The chemical problem on HPr, the phosphocarrier protein from Aeromonadales, is how to cover a largely helical surface where exposed hydrophobic side chains lie close to charged ones. A binder has to bury the former without leaving the latter short of water or a polar partner. All structures and outcomes described here came from computational prediction, and none was measured.

Target sequence: MEQITYTIKDPDGVHARPAGALIQCAGKCKSDITLHANGKSIKLKGGIFALMGLGIRSGTPITLDIEGEDEKEASGLLLKCLEDNL

Starting minibinder, 70 residues: SNPNEPFSPKEREFFLKKLERFERKEKLSPEELAFSQKIKREVRSGKITYAEADKEFEKLVKMINKRKNQ

The two are predicted to dock like this:
């Protein structure tokens, strides 16, 4: 199990463009990825609608729990994806 | 629930509520709004799965992103 904690920097939060980017990054990973925010959680590979439905705003702390055979590589890829897009 | 099966009534209501919230927050073009209304009709029909509805929503997101990039 790998875990990322990240605070959203994008002034508009997880809107359509960065949501799409994060989903795309998750699709490159074999690991199961659970995103926690605002007291709720979703499976990141479960699609874009659930992600955007969380209402993640600028300054929202999020946590990714990553578990799978590629979890260490996925953790690095997902952190960079967050830094580049959110 | 199982994303490859038709929505339960509760899942359908939740999806529709979230999509309507999205419509209020996003400034959709007339074309994008018509597409969102199509998604709602399909979900209300009870004939599509969550996975299918999510794919249709993804298409809507791509339409929005293309418009904003131009």
């Amino acid at each position: 199990m790998e875990q990322i904690t990240y605070t959203i920097k994008d002034p508009d939060g997880v809107h359509a463009r960065p949501a799409g980017a994060l989903i795309q990054c998750a699709g490159k990973c074999k690991s199961d990825i659970t995103l926690h925010a605002n007291g709720k959680s979703i499976k990141l590979k479960g699609g874009i609608f659930a992600l955007m439905g969380l209402g993640i705003r600028s300054g929202t702390p999020i946590t990714l729990d990553i578990e799978g055979e590629d979890e260490k590589e996925a953790s690095g890829l997902l952190l960079k994806c967050l830094e580049d897009n959110l | 629930s199982n994303p490859n099966e038709p929505f339960s009534p509760k899942e359908r209501e939740f999806f529709l509520k979230k999509l309507e919230r999205f419509e209020r927050k996003e400034k959709l073009s007339p074309e994008e709004l018509a597409f969102s209304q199509k998604i709602k009709r399909e979900v209300r029909s009870g004939k599509i799965t969550y996975a299918e509805a999510d794919k249709e929503f993804e298409k809507l997101v791509k339409m929005i992103n293309k418009r904003k990039n131009q």

In this first baseline, binder helix 1 laid F15, K18 and L19 against target F49, and F22 against target M52. From helix 3, D54 hydrogen-bonded to the backbone of target I48 and F49, while F57 rested against target I48, F49 and M52. Every substitution below was made in the binder.

K18Y, in helix 1, ranked worse than the baseline. The lysine had touched target F49 and hydrogen-bonded to the backbone of target G53. Tyrosine may have been too rigid to do both, but the mutant could not be placed reliably enough to tell.

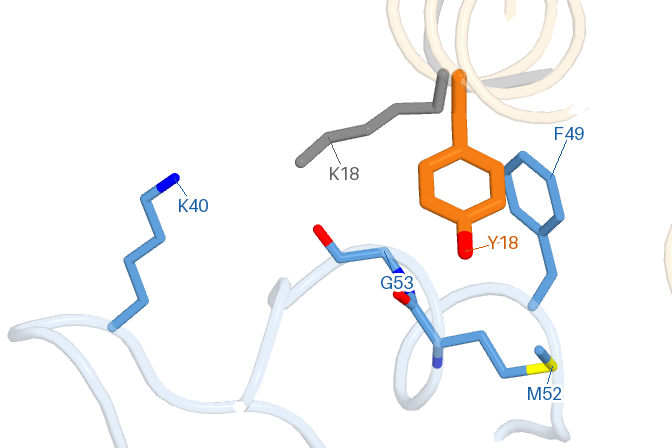
K18Y laid onto the earlier pose, with the old side chain gray, the new one orange, and target K40, F49, M52 and G53 blue. In every panel, a dashed line is a polar contact in that particular model; some don't hold up in repeat predictions, and the text doesn't count them.

Pairing L19F in helix 1 with Y50F in helix 3 lowered predicted affinity. L19 had leaned on target F49, while Y50 had only grazed target G46, F49 and A50. With no trustworthy model of the new complex, neither substitution could be singled out.

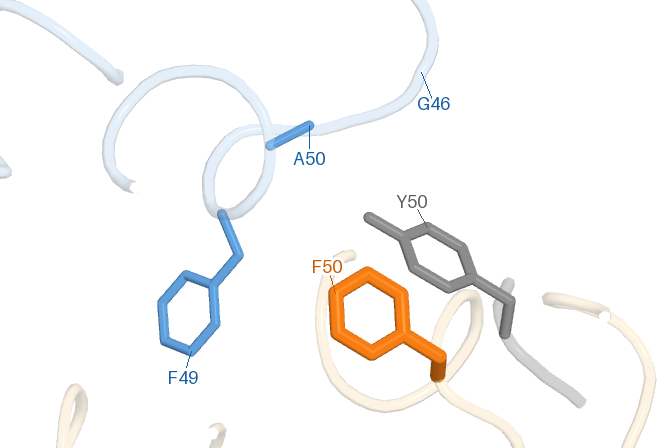
Y50F beside target G46, F49 and A50.

F22L, in helix 1, ranked better and became the baseline. Where phenylalanine had met target M52, leucine met target A16. Binder F14 gained target F49 and G53, while binder K18 traded those two for target M52, and binder V61 lost target I48. The smaller side chain probably let the helix settle differently.

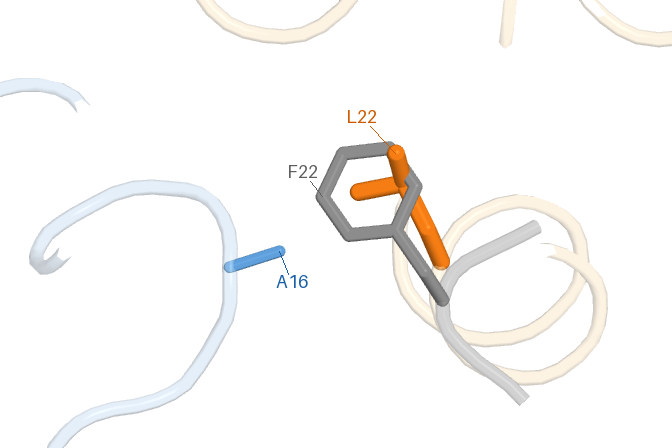
F22L near target A16, with the old binder laid onto the new pose.

With F15V, also in helix 1, computed binding went up sharply, and the substitution was kept. Valine still touched target F49, and binder A53 now reached that ring too, although binder L22 and K25 lost target A16 and D12, respectively. A compact side chain here plausibly left the target's ring more room between the binder's helices.

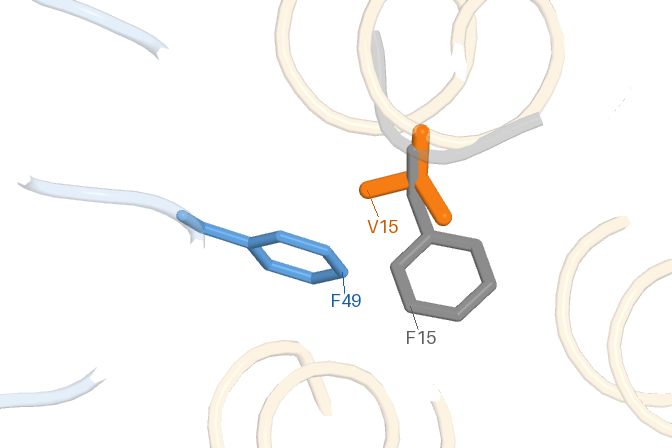
F15V next to target F49.

The helix 3 mutant carrying E58L and K62L was expected to be a stronger binder and took over as the baseline. Position 58 kept target I23 and added target I48, while position 62 stayed against target Q24. Target R17 gained a hydrogen bond from binder N65 but lost its salt bridge to binder E26. Leucine likely suited the two isoleucines better than a carboxylate had, though the credit belonged to the pair.

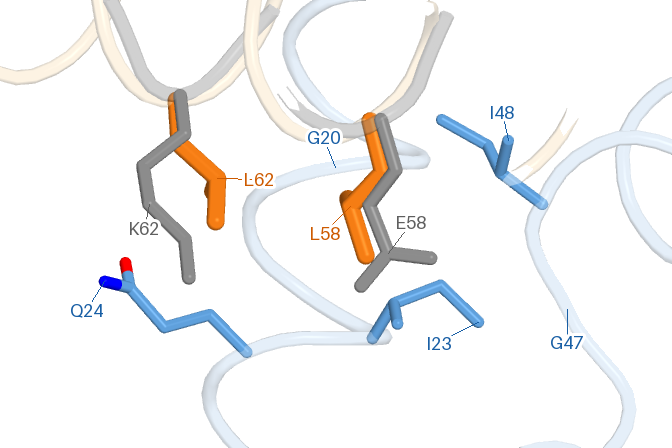
E58L and K62L with target G20, I23, Q24, G47 and I48.

E20D, in helix 1, left predicted affinity about the same and was not kept. Neither acid made lasting contact with the target, and a new contact between binder K25 and target D12 brought no evident benefit.

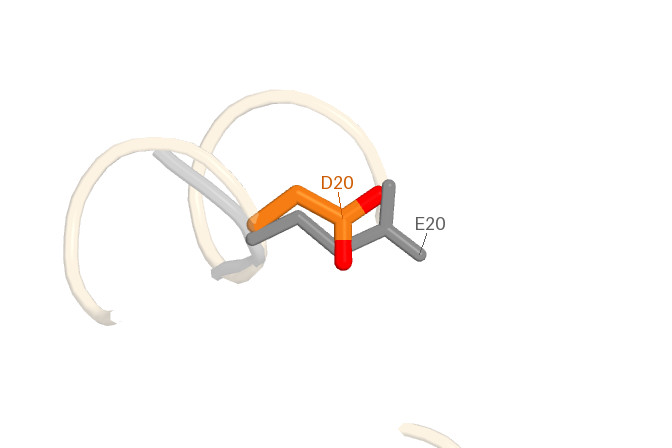
E20D, with no target residue near enough to draw.

The loop substitution F7L ranked about level with the baseline, which stayed in place. Neither phenylalanine nor leucine engaged the target consistently in this comparison.

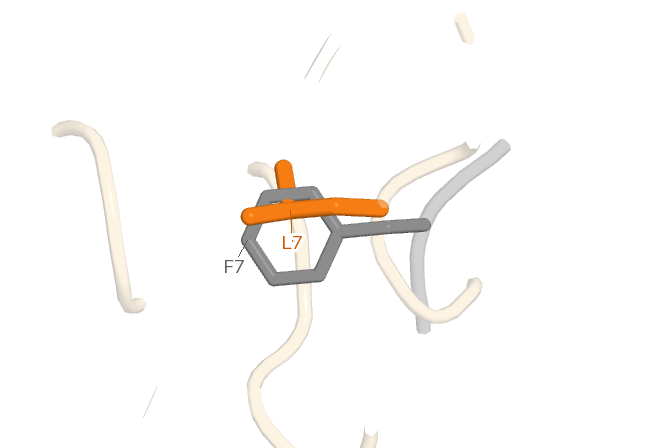
F7L, with no target residue in drawing range.

Computed binding went down with V15L in helix 1, so valine stayed. Both side chains touched target F49, and the mutant even restored the salt bridge from binder E26 to target R17. Since valine outranked both leucine and phenylalanine, the likely preference was for a short hydrophobic group that did not crowd the ring.

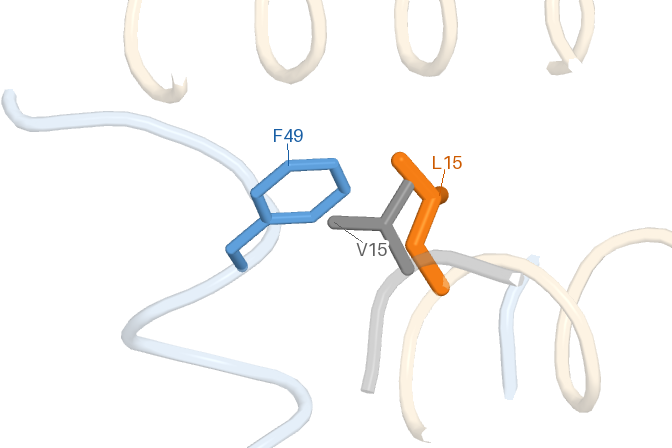
V15L against target F49.

T49I, in a binder loop, made no appreciable difference to predicted affinity and was set aside. The position had no persistent target contact with either side chain.

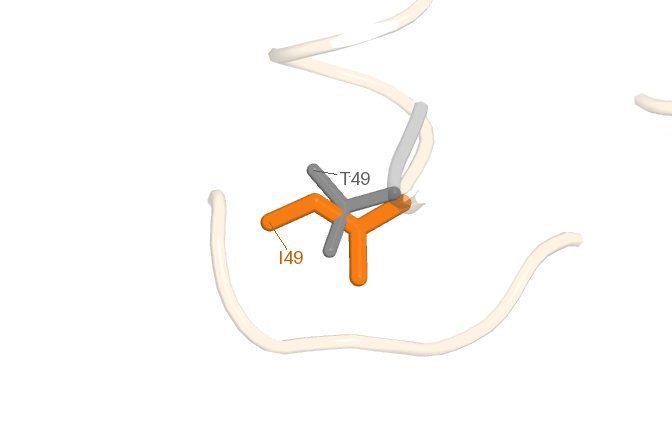
T49I, without any target residue close enough to show.

Together, F14I and L22V in helix 1 gave what was expected to be a weaker binder. F14 had spanned target F49, M52 and G53, whereas isoleucine held none of them, and binder K18 slipped from target M52 to F49. Position 22 only brushed target A16 before and after. Losing the broad aromatic face was the likelier cause, although this mutant did not isolate it.

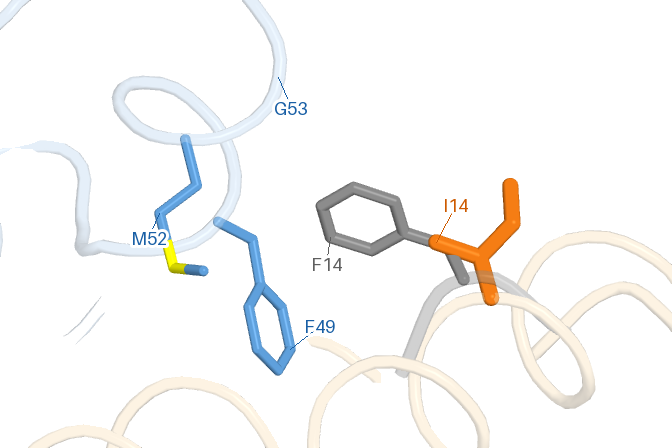
F14I with target F49, M52 and G53.

Combining E20D and T49I left computed binding essentially unchanged, and the baseline stood. As in the single mutants, neither position held onto the target. A salt bridge from binder K25 to target D12 disappeared at no apparent cost.

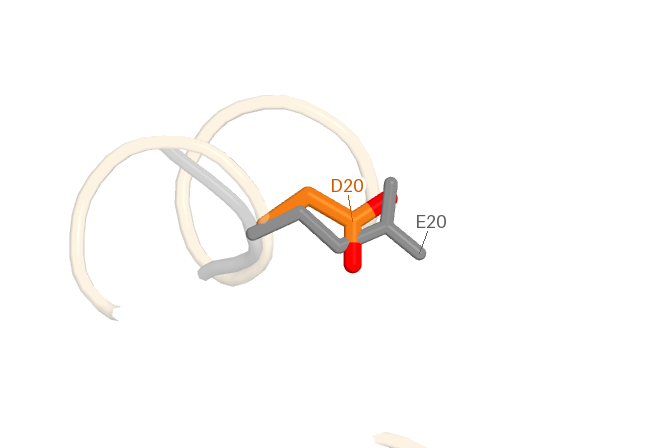
E20D in the double mutant, with no target residue near enough to draw.

F14Y in helix 1 plus A53V in helix 3 ranked worse. Tyrosine kept target F49 but gave up target M52 and G53, and binder K18 also lost target M52. Valine only skimmed target F49, against which alanine had sat closely. The added hydroxyl, the branched valine or both may have disturbed a snug fit.

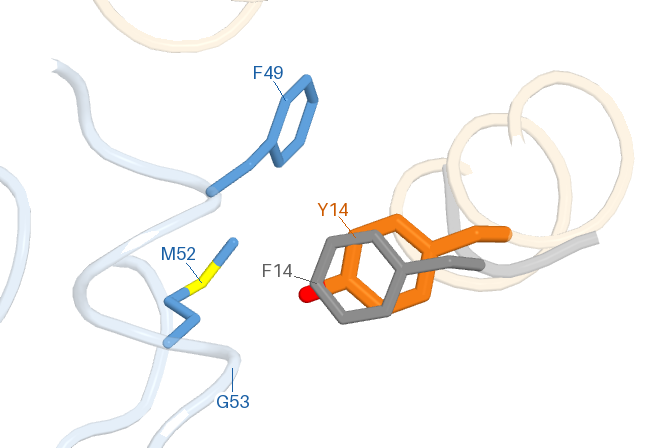
F14Y alongside target F49, M52 and G53.

Predicted affinity was lower for A53M on its own, so alanine remained. Methionine touched target F49 just as alanine had, and the contacts alone did not explain the drop. Limited space beside the ring would fit both this result and the mutant containing A53V.

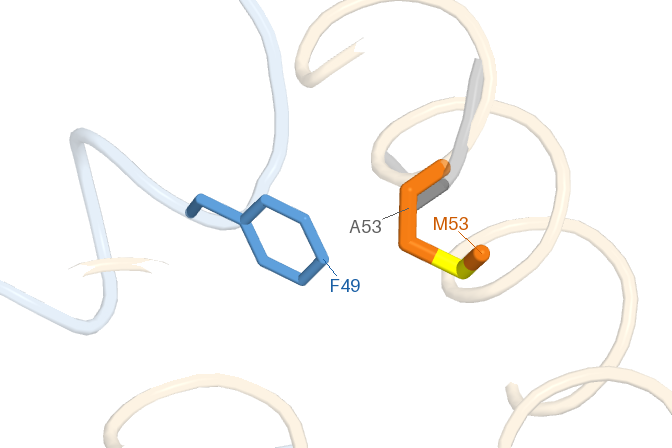
A53M beside target F49.

When the loop substitutions F7L and T49I were made together, computed binding went up, and both entered the baseline. L7 now lightly brushed target F49, binder I49 still had no stable target contact, and the salt bridge from binder K25 to target D12 was lost. Each substitution had been neutral alone, so the gain seemed to need both, for reasons the contacts left unclear.

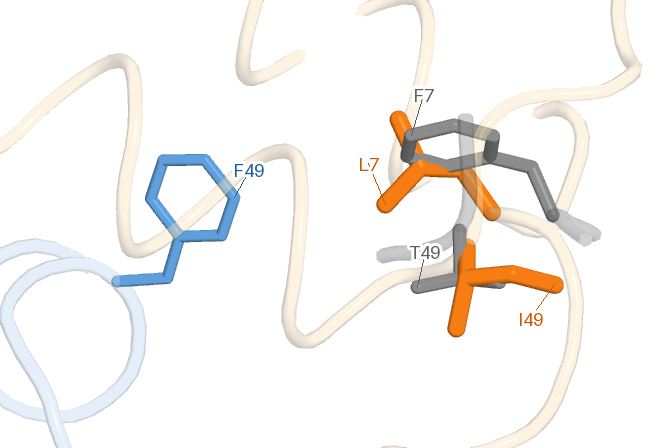
Binder substitutions F7L and T49I, with target F49.

L58Y, in helix 3, ranked about the same, and leucine was retained. Tyrosine kept target I23 and I48, added target G20 and hydrogen-bonded to the backbone of target Q24. Meanwhile, binder L62 lost target G20 and binder N65 lost a hydrogen bond to target R17, so the gains and losses may have cancelled.

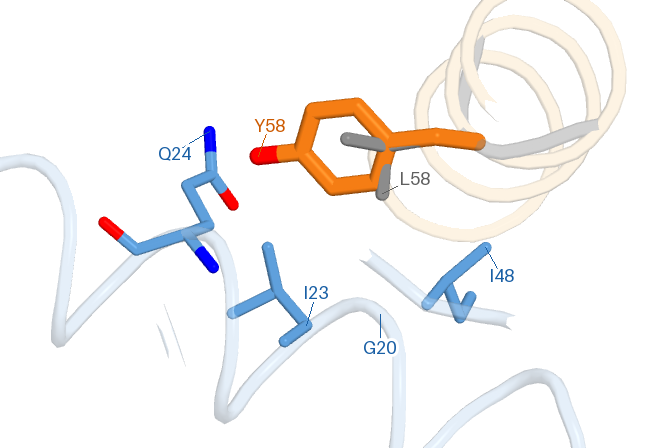
L58Y among target G20, I23, Q24 and I48.

The helix 1 mutant K18V was expected to be a far weaker binder. Lysine had lain against target M52, but valine found no regular partner, the binder shifted on the target, and binder F14 lost target F49 and G53. Lysine offers a long, flexible hydrocarbon stem as well as a charge. A need for that slender reach would fit the results with both valine and tyrosine.

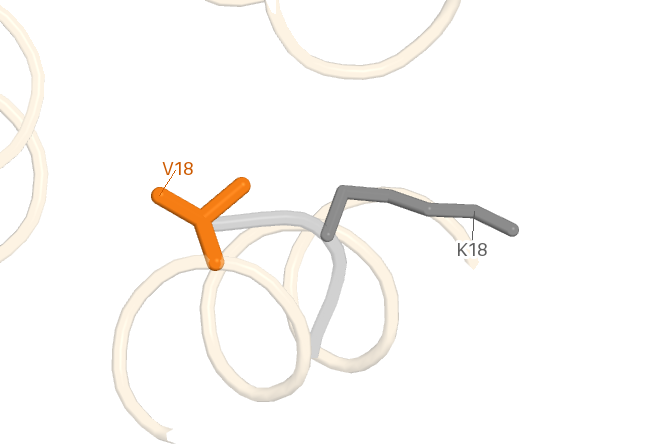
K18V, with the old binder laid onto the new pose and no target residue close enough to show.

Predicted affinity held roughly steady with E56Q in helix 3, which was not carried forward. Neither the acid nor the amide had a sustained target contact, so this charge appeared to matter little.

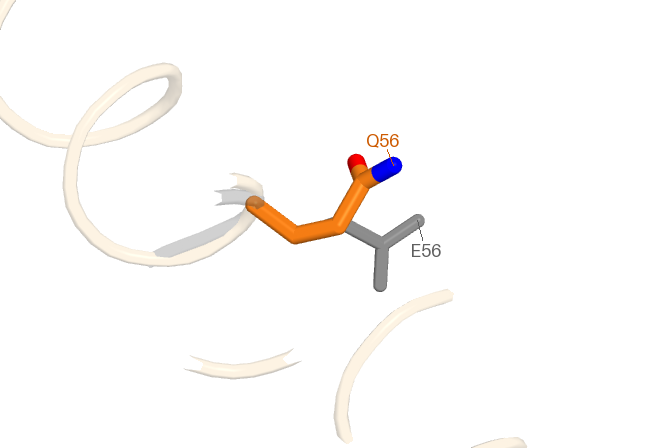
E56Q, with no target residue within drawing distance.

L7Y in the loop, combined with I64Q in helix 3, ranked far worse. Position 7 lost its faint contact with target F49, position 64 remained at the fringe of target R17, and binder V61 lost that arginine. These small changes hardly explained so large a fall. Both substitutions added polarity and might have upset the binder's own packing, but their shares could not be separated.

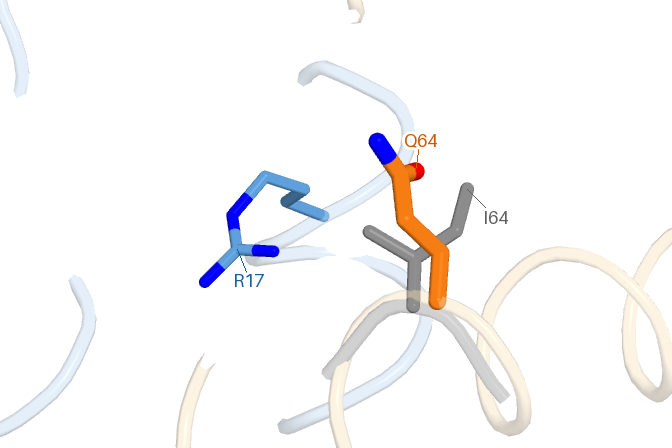
I64Q near target R17.

The best design overall carried F7L, F15V, F22L, T49I, E58L and K62L. It ranked far better than the start, and its interface was predicted with confidence.

Final sequence: SNPNEPLSPKEREFVLKKLERLERKEKLSPEELAFSQKIKREVRSGKIIYAEADKEFLKLVLMINKRKNQ

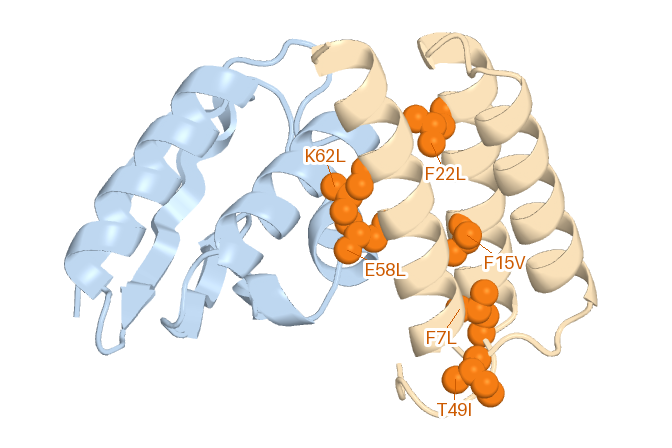
The whole final complex, with the target pale blue, the binder pale orange and the side chains that differ from the start as orange spheres.

Taken together, the predictions favored a close but uncrowded hydrophobic enclosure around target F49 and M52. On the binder, that meant phenylalanine at 14, compact valine at 15, long lysine at 18 and small alanine at 53, with Y50 alongside and leucine preferred to phenylalanine at 22. Binder D54 hydrogen-bonded to the backbone of target I48 and F49, and binder F57 covered target A16, I48, F49 and M52, though neither position was varied. The leucine pair at binder 58 and 62 extended the cover toward target G20, I23 and Q24, with tyrosine tolerated at 58. Polar partners lined the rim, where binder R21 formed a salt bridge with target D12 and binder N65 hydrogen-bonded to target R17. In the binder's loops, L7 and I49 helped only jointly.

The predictions argued against extra bulk at binder 15 or 53, and against swapping K18 for a short branched or aromatic residue. Replacing F14 was also disfavored, as were L19F with Y50F and added polarity at 7 and 64, though that evidence came only from double mutants.